The target is a YchJ-like middle NTF2-like domain-containing protein from Pseudomonadota, and the sequence used may represent just one domain of it. Its binding site spanned several strands, a long loop and part of a helix. The binder was a nanobody of 122 residues, numbered here sequentially along the chain rather than by an antibody scheme.

Target sequence: MSLAHCCGPLHGGEAAPDAERLMRSRYSAFVLGNVPYLLATWHRSQRPAELTLEAGAKWLGLDIRQHRVTGADTAEVEFVARFRVGGKAVRQHERSRFVRDDGRWFYVDGDVL

Starting nanobody: QVQLVESGGGLVQAGASLRLSCAASGSFFSFGPAWMGWYRQAPGKQRELVAAISVNMPMLNYADSVKGRFTISRDRAKNMVYLQMNSLKPEDTAVYYCNFDLRSSYEEYDSWGQGTQVTVSS

Predicted starting complex, target first:
């Protein structure tokens, strides 16, 4: 419910105003299992043809560490996401790259820190 | 560089199950997008994706022909990737290769095991 209020309009098709908002909406899409949204917001240069979310993954939180505008249509978002799968906690620290095409932000790829 | 060692192949009858294992070792850069998984190659055919699991995120990718029958999983503590193959069909006969694939805007890295034969008799 609270995640739906946070990100529902974006999941419904509204363009994210910046890369940080897109990142938060993609995190909530992982939590909710919204695969179509994850694929639709992935830049075509790096988008996988198919995506299935791992069953039993339990998300523990997202911590945005930095949002950096790197150009007119480019940005980076550094974050830590935590989840548990198979009884093991995972900490994903990543600086993700984003581009804006035709007024819409897309996730491209990132570096694991 | 990543070294990959497969095990678990063999000869089974149609309808049976097999579990393939892939042990990963060596030094590598854990970057997204990075995937580990299984490809297979039957005689006279191109190598094709069977299943892959993301190194970084809880994401999976299955070929349509195996969805519902095969399950990929990993033990992150042991750097192991597994392929549980149920309801095997003669069409699943192939050499199965473990793969580690890292591609980004800055680099590509691709590593393959030597392969393990799976033969499904009718």
């Amino acid at each position: 419910m609270s995640l739906a209020h946070c990100c529902g309009p974006l999941h419904g098709g509204e363009a994210a105003p910046d890369a940080e908002r897109l990142m938060r909406s993609r995190y909530s899409a992982f939590v909710l299992g919204n695969v179509p949204y994850l694929l639709a917001t992935w830049h075509r240069s790096q988008r996988p043809a198919e995506l299935t979310l791992e069953a039993g993954a339990k998300w523990l939180g997202l911590d945005i560490r930095q949002h950096r505008v790197t150009g007119a249509d480019t940005a980076e978002v550094e974050f830590v996401a935590r989840f548990r799968v198979g009884g093991k906690a995972v900490r994903q620290h990543e600086r993700s790259r984003f581009v804006r095409d035709d007024g819409r932000w897309f996730y491209v790829d990132g570096d694991v820190l | 560089q990543v070294q990959l060692v497969e095990s678990g192949g063999g000869l089974v009858q149609a309808g049976a199950s097999l579990r393939l294992s892939c042990a990963a070792s060596g030094s590598f850069f854990s970057f997204g997008p990075a995937w580990m998984g299984w490809y297979r190659q039957a005689p006279g055919k191109q190598r094709e994706l069977v299943a892959a699991i993301s190194v970084n995120m809880p994401m999976l990718n299955y070929a349509d022909s195996v969805k519902g029958r095969f399950t990929i999983s990993r033990d992150r503590a042991k750097n192991m990737v597994y392929l549980q193959m149920n309801s095997l069909k003669p069409e699943d006969t192939a050499v199965y290769y473990c793969n580690f694939d890292l591609r980004s805007s800055y680099e590509e890295y691709d590593s393959w095991g030597q392969g393990t034969q799976v033969t499904v008799s009718s």

Every structure and outcome here was computed rather than measured, so each statement about binding is a prediction.

At the start, the nanobody's CDR2 loop lay along the target's Thr52 and Glu54 and reached its aromatic Phe30, Trp42, Trp59 and Phe83. CDR1 sat near the target's C-terminal strand, and CDR3 met the target's Arg97 and Asp109. This design was the first running best, and each mutant was built on the running best of its time. Replaced residues always belong to the binder.

The first mutant combined Pro58→His, Leu60→Asn, Ser104→Tyr and Tyr106→Arg. Pro58 had nestled against the target's Ala57, Trp59 and Phe83, Leu60 had lain on its Thr52 and Glu54, Ser104 had grazed its Asp109, and Tyr106 had rested on its Arg97. This variant was predicted to bind far less tightly than the running best. No reliable pose emerged. Lost nonpolar packing and an arginine facing another arginine were both plausible causes.

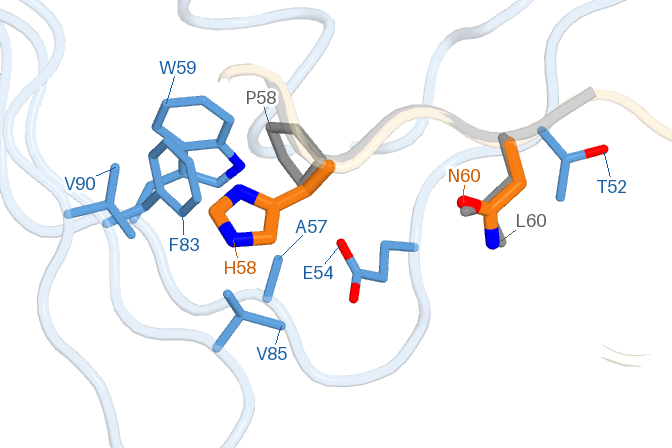
Pro58→His and Leu60→Asn overlaid on the earlier pose near target Thr52, Glu54, Trp59 and Phe83, with old side chains gray, new ones orange and target residues blue. The close-ups each come from a single predicted structure, whose polar contacts are dashed; the discussion ignores those that don't recur across predictions.

Next came Ser105→Thr, at a CDR3 residue that hydrogen-bonded to the target's Asp109 through both backbone and side chain. In this variant, the predicted bond with the target was stronger than in the running best, and the replacement was kept. The hydrogen bonds were unchanged, so contacts did not explain the gain. Threonine retains the hydroxyl, and its branching may have steadied the loop.

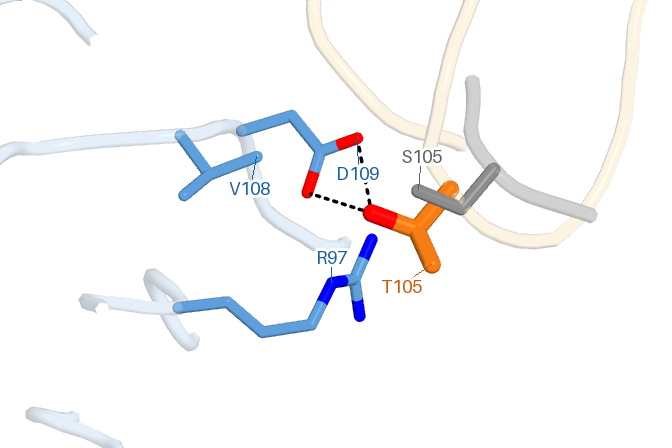
Ser105→Thr beside target Arg97, Val108 and Asp109.

Ser30→Asn altered a CDR1 residue that only brushed the target's Val112. Bearing this replacement, the binder was predicted to bind with about unchanged strength, and the running best stood. Asn30 made similarly light contact, while neighboring Phe31 lost its backbone hydrogen bond to Val112 at no evident net cost.

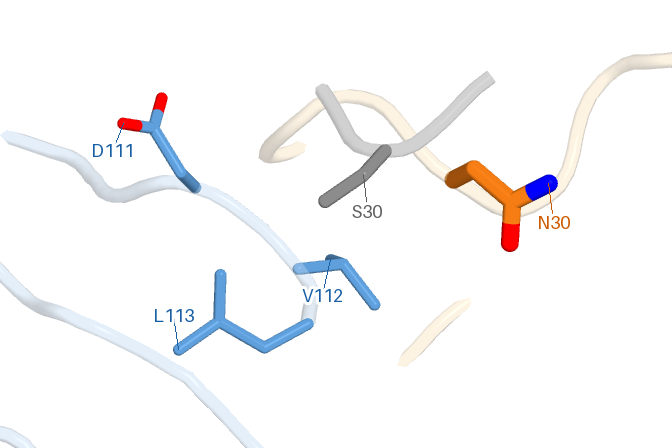
Ser30→Asn near target Asp111, Val112 and Leu113.

Pro33→Asn and Met57→Phe were tried together. Pro33 had pressed on the target's Asp109, and Met57 had fitted among its Phe30, Trp59 and Gln92. With these in place, the binder appeared in the model to fall far below the running best. It found no dependable pose. A rigid ring may not fit where flexible methionine did, though neither replacement was tested alone.

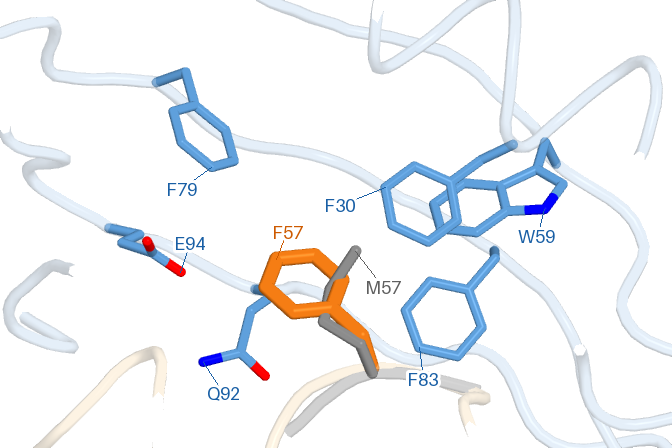
Met57→Phe among target Phe30, Trp59, Phe83 and Gln92.

Asn56→Tyr enlarged a CDR2 residue that lightly touched the target's Phe83, Gln92 and Val112. The variant was predicted to bind less tightly than the running best. Tyr56 leaned on Val112, and the framework's Arg74 gained a salt bridge to the target's Glu54. These added contacts did not explain the decline; perhaps the ring was awkward to accommodate in this version of the loop.

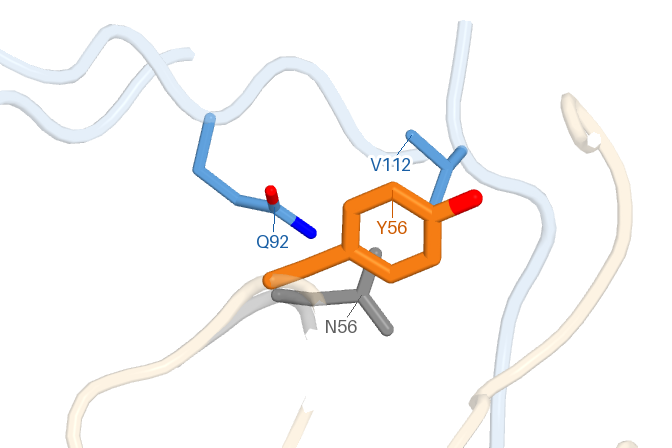
Asn56→Tyr beside target Gln92 and Val112.

The following mutant paired Gly32→Pro with Ile53→Val. Gly32 had skimmed the target's Gly110 and Val112, and Ile53 its Glu54. Here the computed bond with the target was far weaker than in the running best. The binder could not be placed with confidence. Proline restricts the backbone and has no amide hydrogen to donate, which might suit a position beside a target strand poorly.

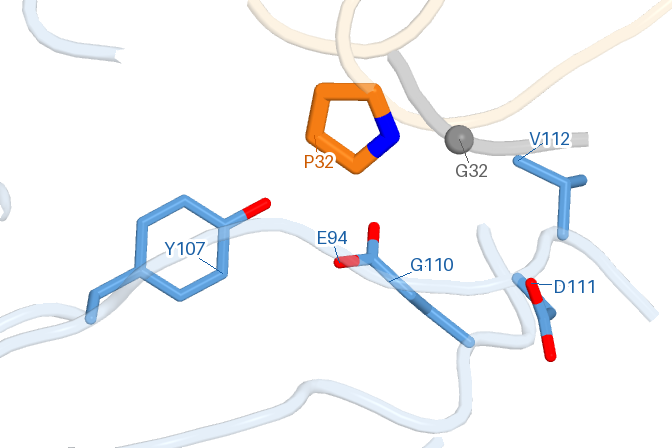
Gly32→Pro overlaid on the earlier pose near target Glu94, Gly110 and Val112.

Phe31→Asp came with Leu60→Ile. Both old residues had made backbone-to-backbone hydrogen bonds, Phe31 with the target's Val112 and Leu60 with its Thr52. Bearing these replacements, the binder was expected to bind far less strongly. No convincing complex formed. Isoleucine was the milder change, and a new negative charge near the target's Asp111 seemed the likelier problem.

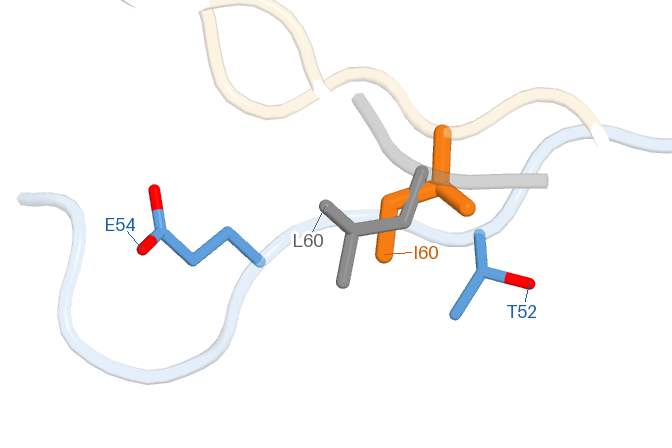
Leu60→Ile against target Thr52 and Glu54.

Another mutant carried Phe31→Val, Pro58→Ile, Met59→Lys and Leu60→Ile. Besides Phe31's link to the target's Val112, this involved the heart of CDR2, where Met59 lay against the target's Phe30, Trp42 and Leu51. With all four in place, the modelled binder greatly underperformed the running best. Its pose was uncertain. Burying a lysine among nonpolar side chains is usually costly, but the other replacements may have contributed.

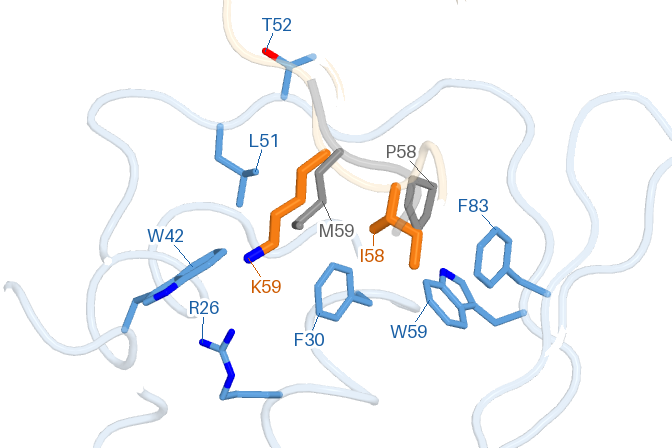
Pro58→Ile and Met59→Lys overlaid on the earlier pose among target Phe30, Trp42, Leu51, Trp59 and Phe83.

Ser30→Thr, Pro58→Asn, Arg103→Asn and Tyr106→Arg followed. Ser30 had been marginal, Arg103 had grazed the target's Gln46 and Asp109, and Pro58 and Tyr106 had held their original packing. This variant was predicted to bind far less tightly than the running best. It gave no trustworthy pose. A polar amide is probably a poor substitute for proline's ring against the target's Trp59 and Phe83, although the cause was not isolated.

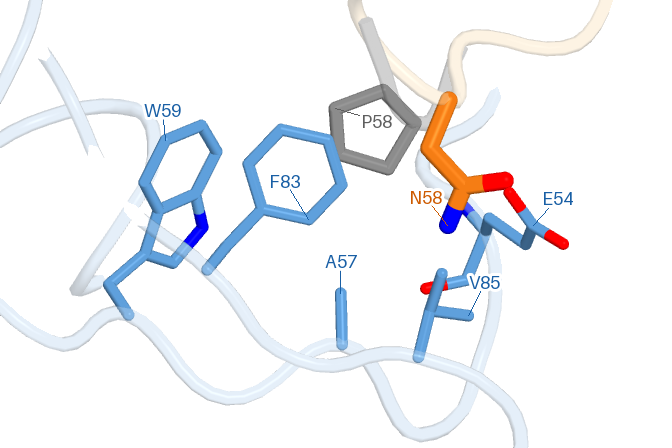
Pro58→Asn overlaid on the earlier pose near target Ala57, Trp59 and Phe83.

Leu60→Asn was then tested alone. Leucine had covered the target's Thr52 and Glu54 while its backbone paired with Thr52. In this variant, the predicted bond was far weaker than in the running best. No reliable pose remained. Since asparagine could in principle make the same backbone bond, the nonpolar side chain probably mattered. This replacement could by itself have accounted for the first mutant's result.

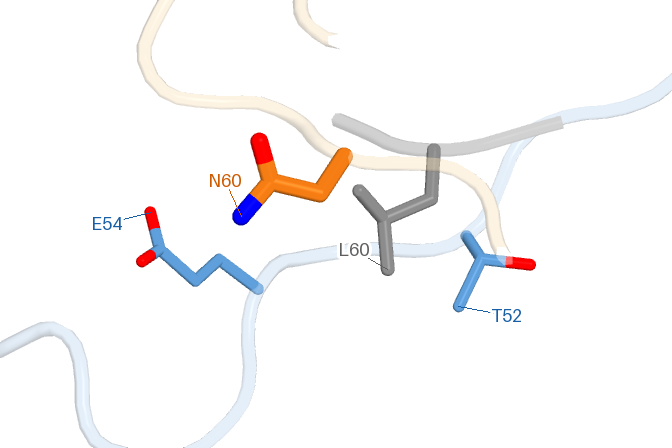
Leu60→Asn beside target Thr52 and Glu54.

The next mutant held Ser30→Met, Ile53→Val, Ser104→Lys and Tyr106→Thr. Ser30 and Ile53 had made only glancing contact, while Ser104 sat on the target's Asp109 and Tyr106 on its Arg97. Bearing these replacements, the binder was predicted to bind less strongly. Lys104 formed a salt bridge with the target's Asp111 but came close to the like-charged Arg97, and the other new residues made no lasting contact. The binder's Phe31 and Tyr62 lost backbone hydrogen bonds, and Leu60 slipped off the target's Thr52. These losses probably outweighed the new ion pair.

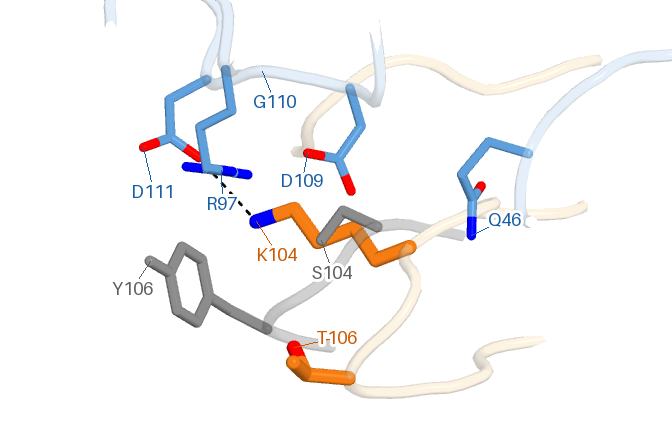
Ser104→Lys and Tyr106→Thr near target Arg97, Asp109 and Asp111.

Ser30→Asn returned alongside Gly32→Ala. The old residues had merely brushed the target, both at Val112 and Gly32 also at Gly110. With this pair in place, the binder appeared in the model to outbind the running best, and both were carried forward. Asn30 now paired backbone to backbone with Val112, a bond Phe31 gave up, and Ala32 did likewise with Gly110. Because Asn30 alone had been neutral, alanine probably made the difference, perhaps by favoring a backbone shape suited to strand pairing.

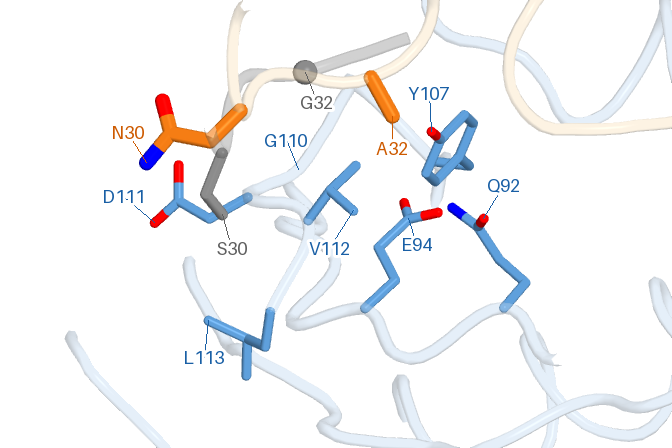
Gly32→Ala and Ser30→Asn along target Gly110, Asp111 and Val112.

Pro58→Ile was next combined with Tyr106→Gln. Proline had hydrogen-bonded to the backbone of the target's Glu54 while packing against its Trp59 and Phe83, and tyrosine had covered its Arg97. The variant was predicted to bind far less tightly than the running best. It could not be docked convincingly. Isoleucine is nonpolar too, so proline's shape may have mattered, though the loss of tyrosine clouded that reading.

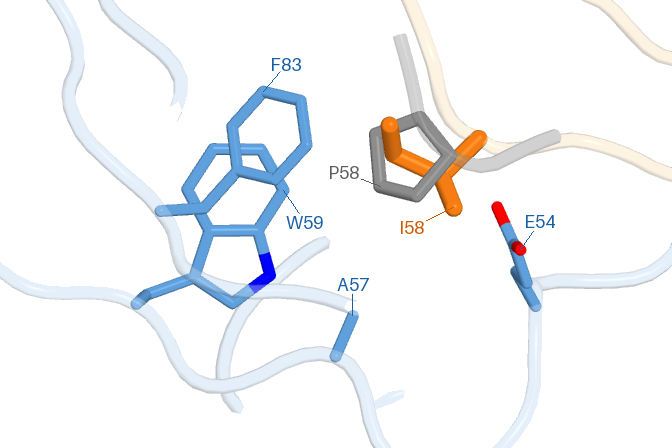
Pro58→Ile overlaid on the earlier pose near target Glu54, Ala57, Trp59 and Phe83.

Asn56→Tyr, Arg103→Asn, Thr105→Asn and Tyr106→Arg came next. Asn56 and Arg103 had touched the target only lightly, whereas Thr105 gripped its Asp109 and Tyr106 lay on its Arg97. In this variant, the computed bond was far weaker than in the running best. No dependable pose was found. Disturbing both CDR3 contacts may have added to the cost seen earlier for Tyr56.

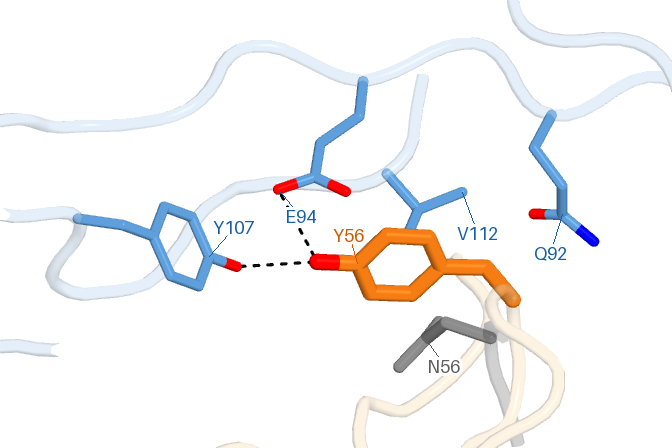
Asn56→Tyr near target Gln92, Glu94, Tyr107 and Val112.

Another mutant combined Asn30→Arg, Ala32→Tyr, Ile53→Leu and Pro58→Val. Asn30 and Ala32 had paired with the target's C-terminal strand, Ile53 had grazed its Glu54, and Pro58 had sat against its aromatic residues. Bearing these replacements, the binder was expected to bind far less strongly. Its placement was unreliable. Tyrosine may have been too bulky for so close an approach to the strand, but losing Pro58 was equally suspect.

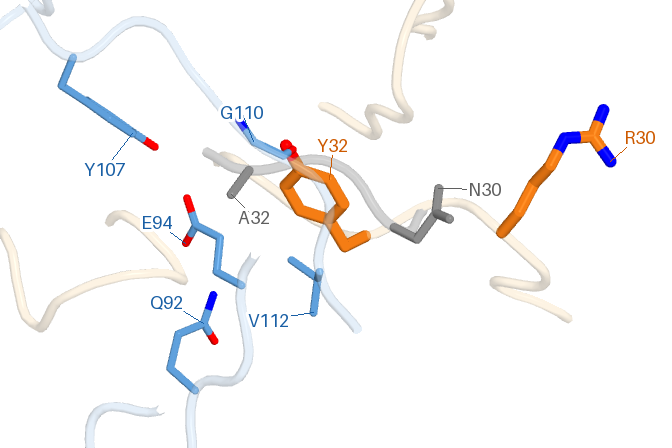
Ala32→Tyr and Asn30→Arg overlaid on the earlier pose near target Glu94, Gly110 and Val112.

Phe31→Ser was paired with Pro33→Asn. By now Phe31 only skimmed the target's Arg97 and Gly110 to Val112, while Pro33 rested on its Trp42 and Asp109. With these in place, the modelled binder outperformed the running best, and both were kept. Ser31 stayed peripheral, Asn33 hydrogen-bonded to the target's Gln46, and Ala32 settled against its Glu94 and Gly110. Arg74 also gained a salt bridge to the target's Glu54. Shedding a little-used ring and adding a polar partner may have seated CDR1 better. The result also cast more suspicion on Met57→Phe in the earlier pairing with Asn33.

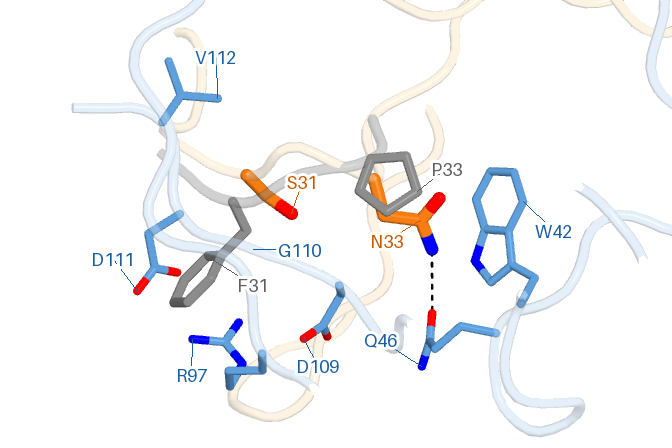
Pro33→Asn and Phe31→Ser near target Trp42, Gln46, Asp109 and Val112.

Ser54→Asn, Asn56→Tyr, Leu60→Ile and Ser104→Asn followed. Ser54 had made no steady contact, Asn56 and Ser104 only faint ones, and Leu60 still lay on the target's Thr52 and Glu54. This variant was predicted to bind more tightly than the running best, and it took over. Ile60 preserved leucine's contacts, while Asn54 stayed clear of the target. Tyr56 and Asn30 packed against the target's Val112, Asn104 against its Asp109, and Tyr62 against its Thr52. The added packing plausibly helped, but no single replacement could be credited. Tyr56 had hurt on its own, so it either suited the remodelled binder or was offset by its companions.

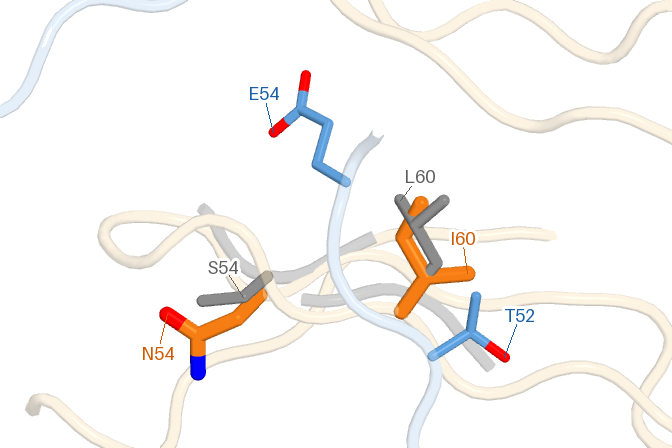
Leu60→Ile and Ser54→Asn near target Thr52 and Glu54.

The next mutant carried Ser31→Gly, Trp35→Asn, Pro58→Phe and Asn61→Asp. Ser31 had been peripheral, Trp35 had lain on the target's Pro48, Pro58 against its Trp59 and Phe83, and Asn61 on its Glu50. Here the predicted bond was far weaker than in the running best. No credible pose appeared. Crowding at position 58, lost tryptophan packing and repulsion between Asp61 and Glu50 were all possible reasons.

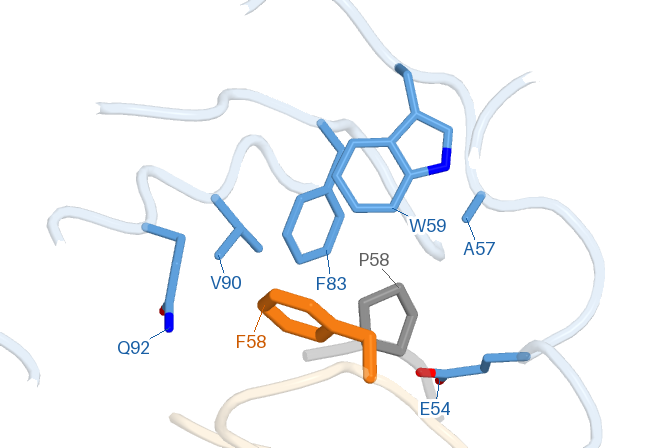
Pro58→Phe overlaid on the earlier pose among target Ala57, Trp59, Phe83 and Val90.

Asn33→Thr was tried with Asp101→Asn, Leu102→Ala and Asp110→Thr. Asn33 had hydrogen-bonded to the target's Gln46, and the three CDR3 residues had made no lasting contact. Bearing these replacements, the binder was predicted to bind more strongly, and all were kept. Thr33 retained the hydrogen bond and added packing on the target's Gln46 and Asp109, while the others remained out of contact. Either this closer fit or the removal of negative charge facing an acidic site could have helped.

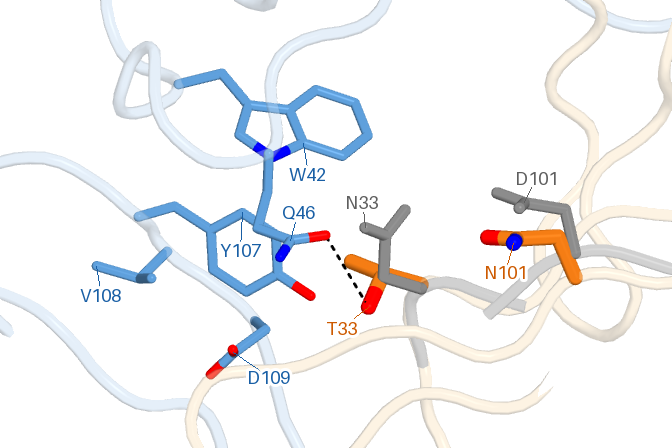
Asn33→Thr and Asp101→Asn near target Trp42, Gln46 and Asp109.

That mutant was the best overall, with a confidently modelled interface and far better predicted binding than the starting design.

Final nanobody: QVQLVESGGGLVQAGASLRLSCAASGSFFNSATAWMGWYRQAPGKQRELVAAINVYMPMINYADSVKGRFTISRDRAKNMVYLQMNSLKPEDTAVYYCNFNARNTYEEYTSWGQGTQVTVSS

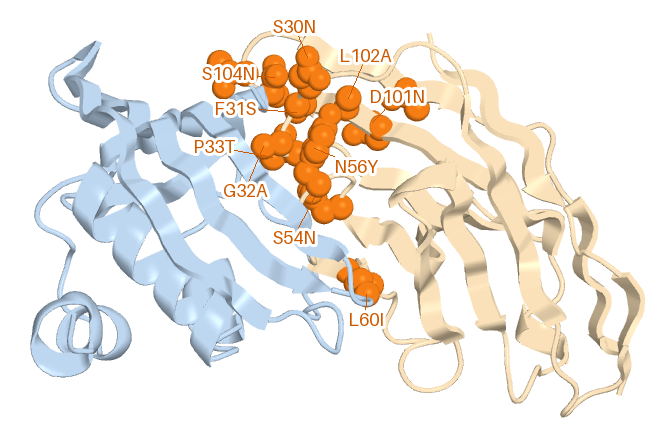
The final complex, with the target pale blue, the binder pale orange and side chains that differ from the start as orange spheres.

Taken together, the predictions favored a nonpolar CDR2 core: Met57, Pro58 and Met59 against the target's aromatic residues, and leucine or isoleucine at position 60 over its Thr52. Asparagine at 60 was clearly harmful in the models. Every mutant that changed positions 57 to 59 also fared badly, though always with other replacements present.

In CDR1, the predictions favored Asn30 and a small Ala32 pairing with the target's C-terminal strand, serine at 31, and a compact polar residue at 33 to reach the target's Gln46. In CDR3, they favored threonine at 105 for the target's Asp109 and retaining Tyr106 over its Arg97. Around these, the binder's Trp35 covered the target's Pro48, and its Lys67 and Arg74 met the target's Glu50 and Glu54. Less certainly, the models argued against proline or bulk at 32, charge in the nonpolar core, and like charges beside the target's Arg97 or its acidic residues.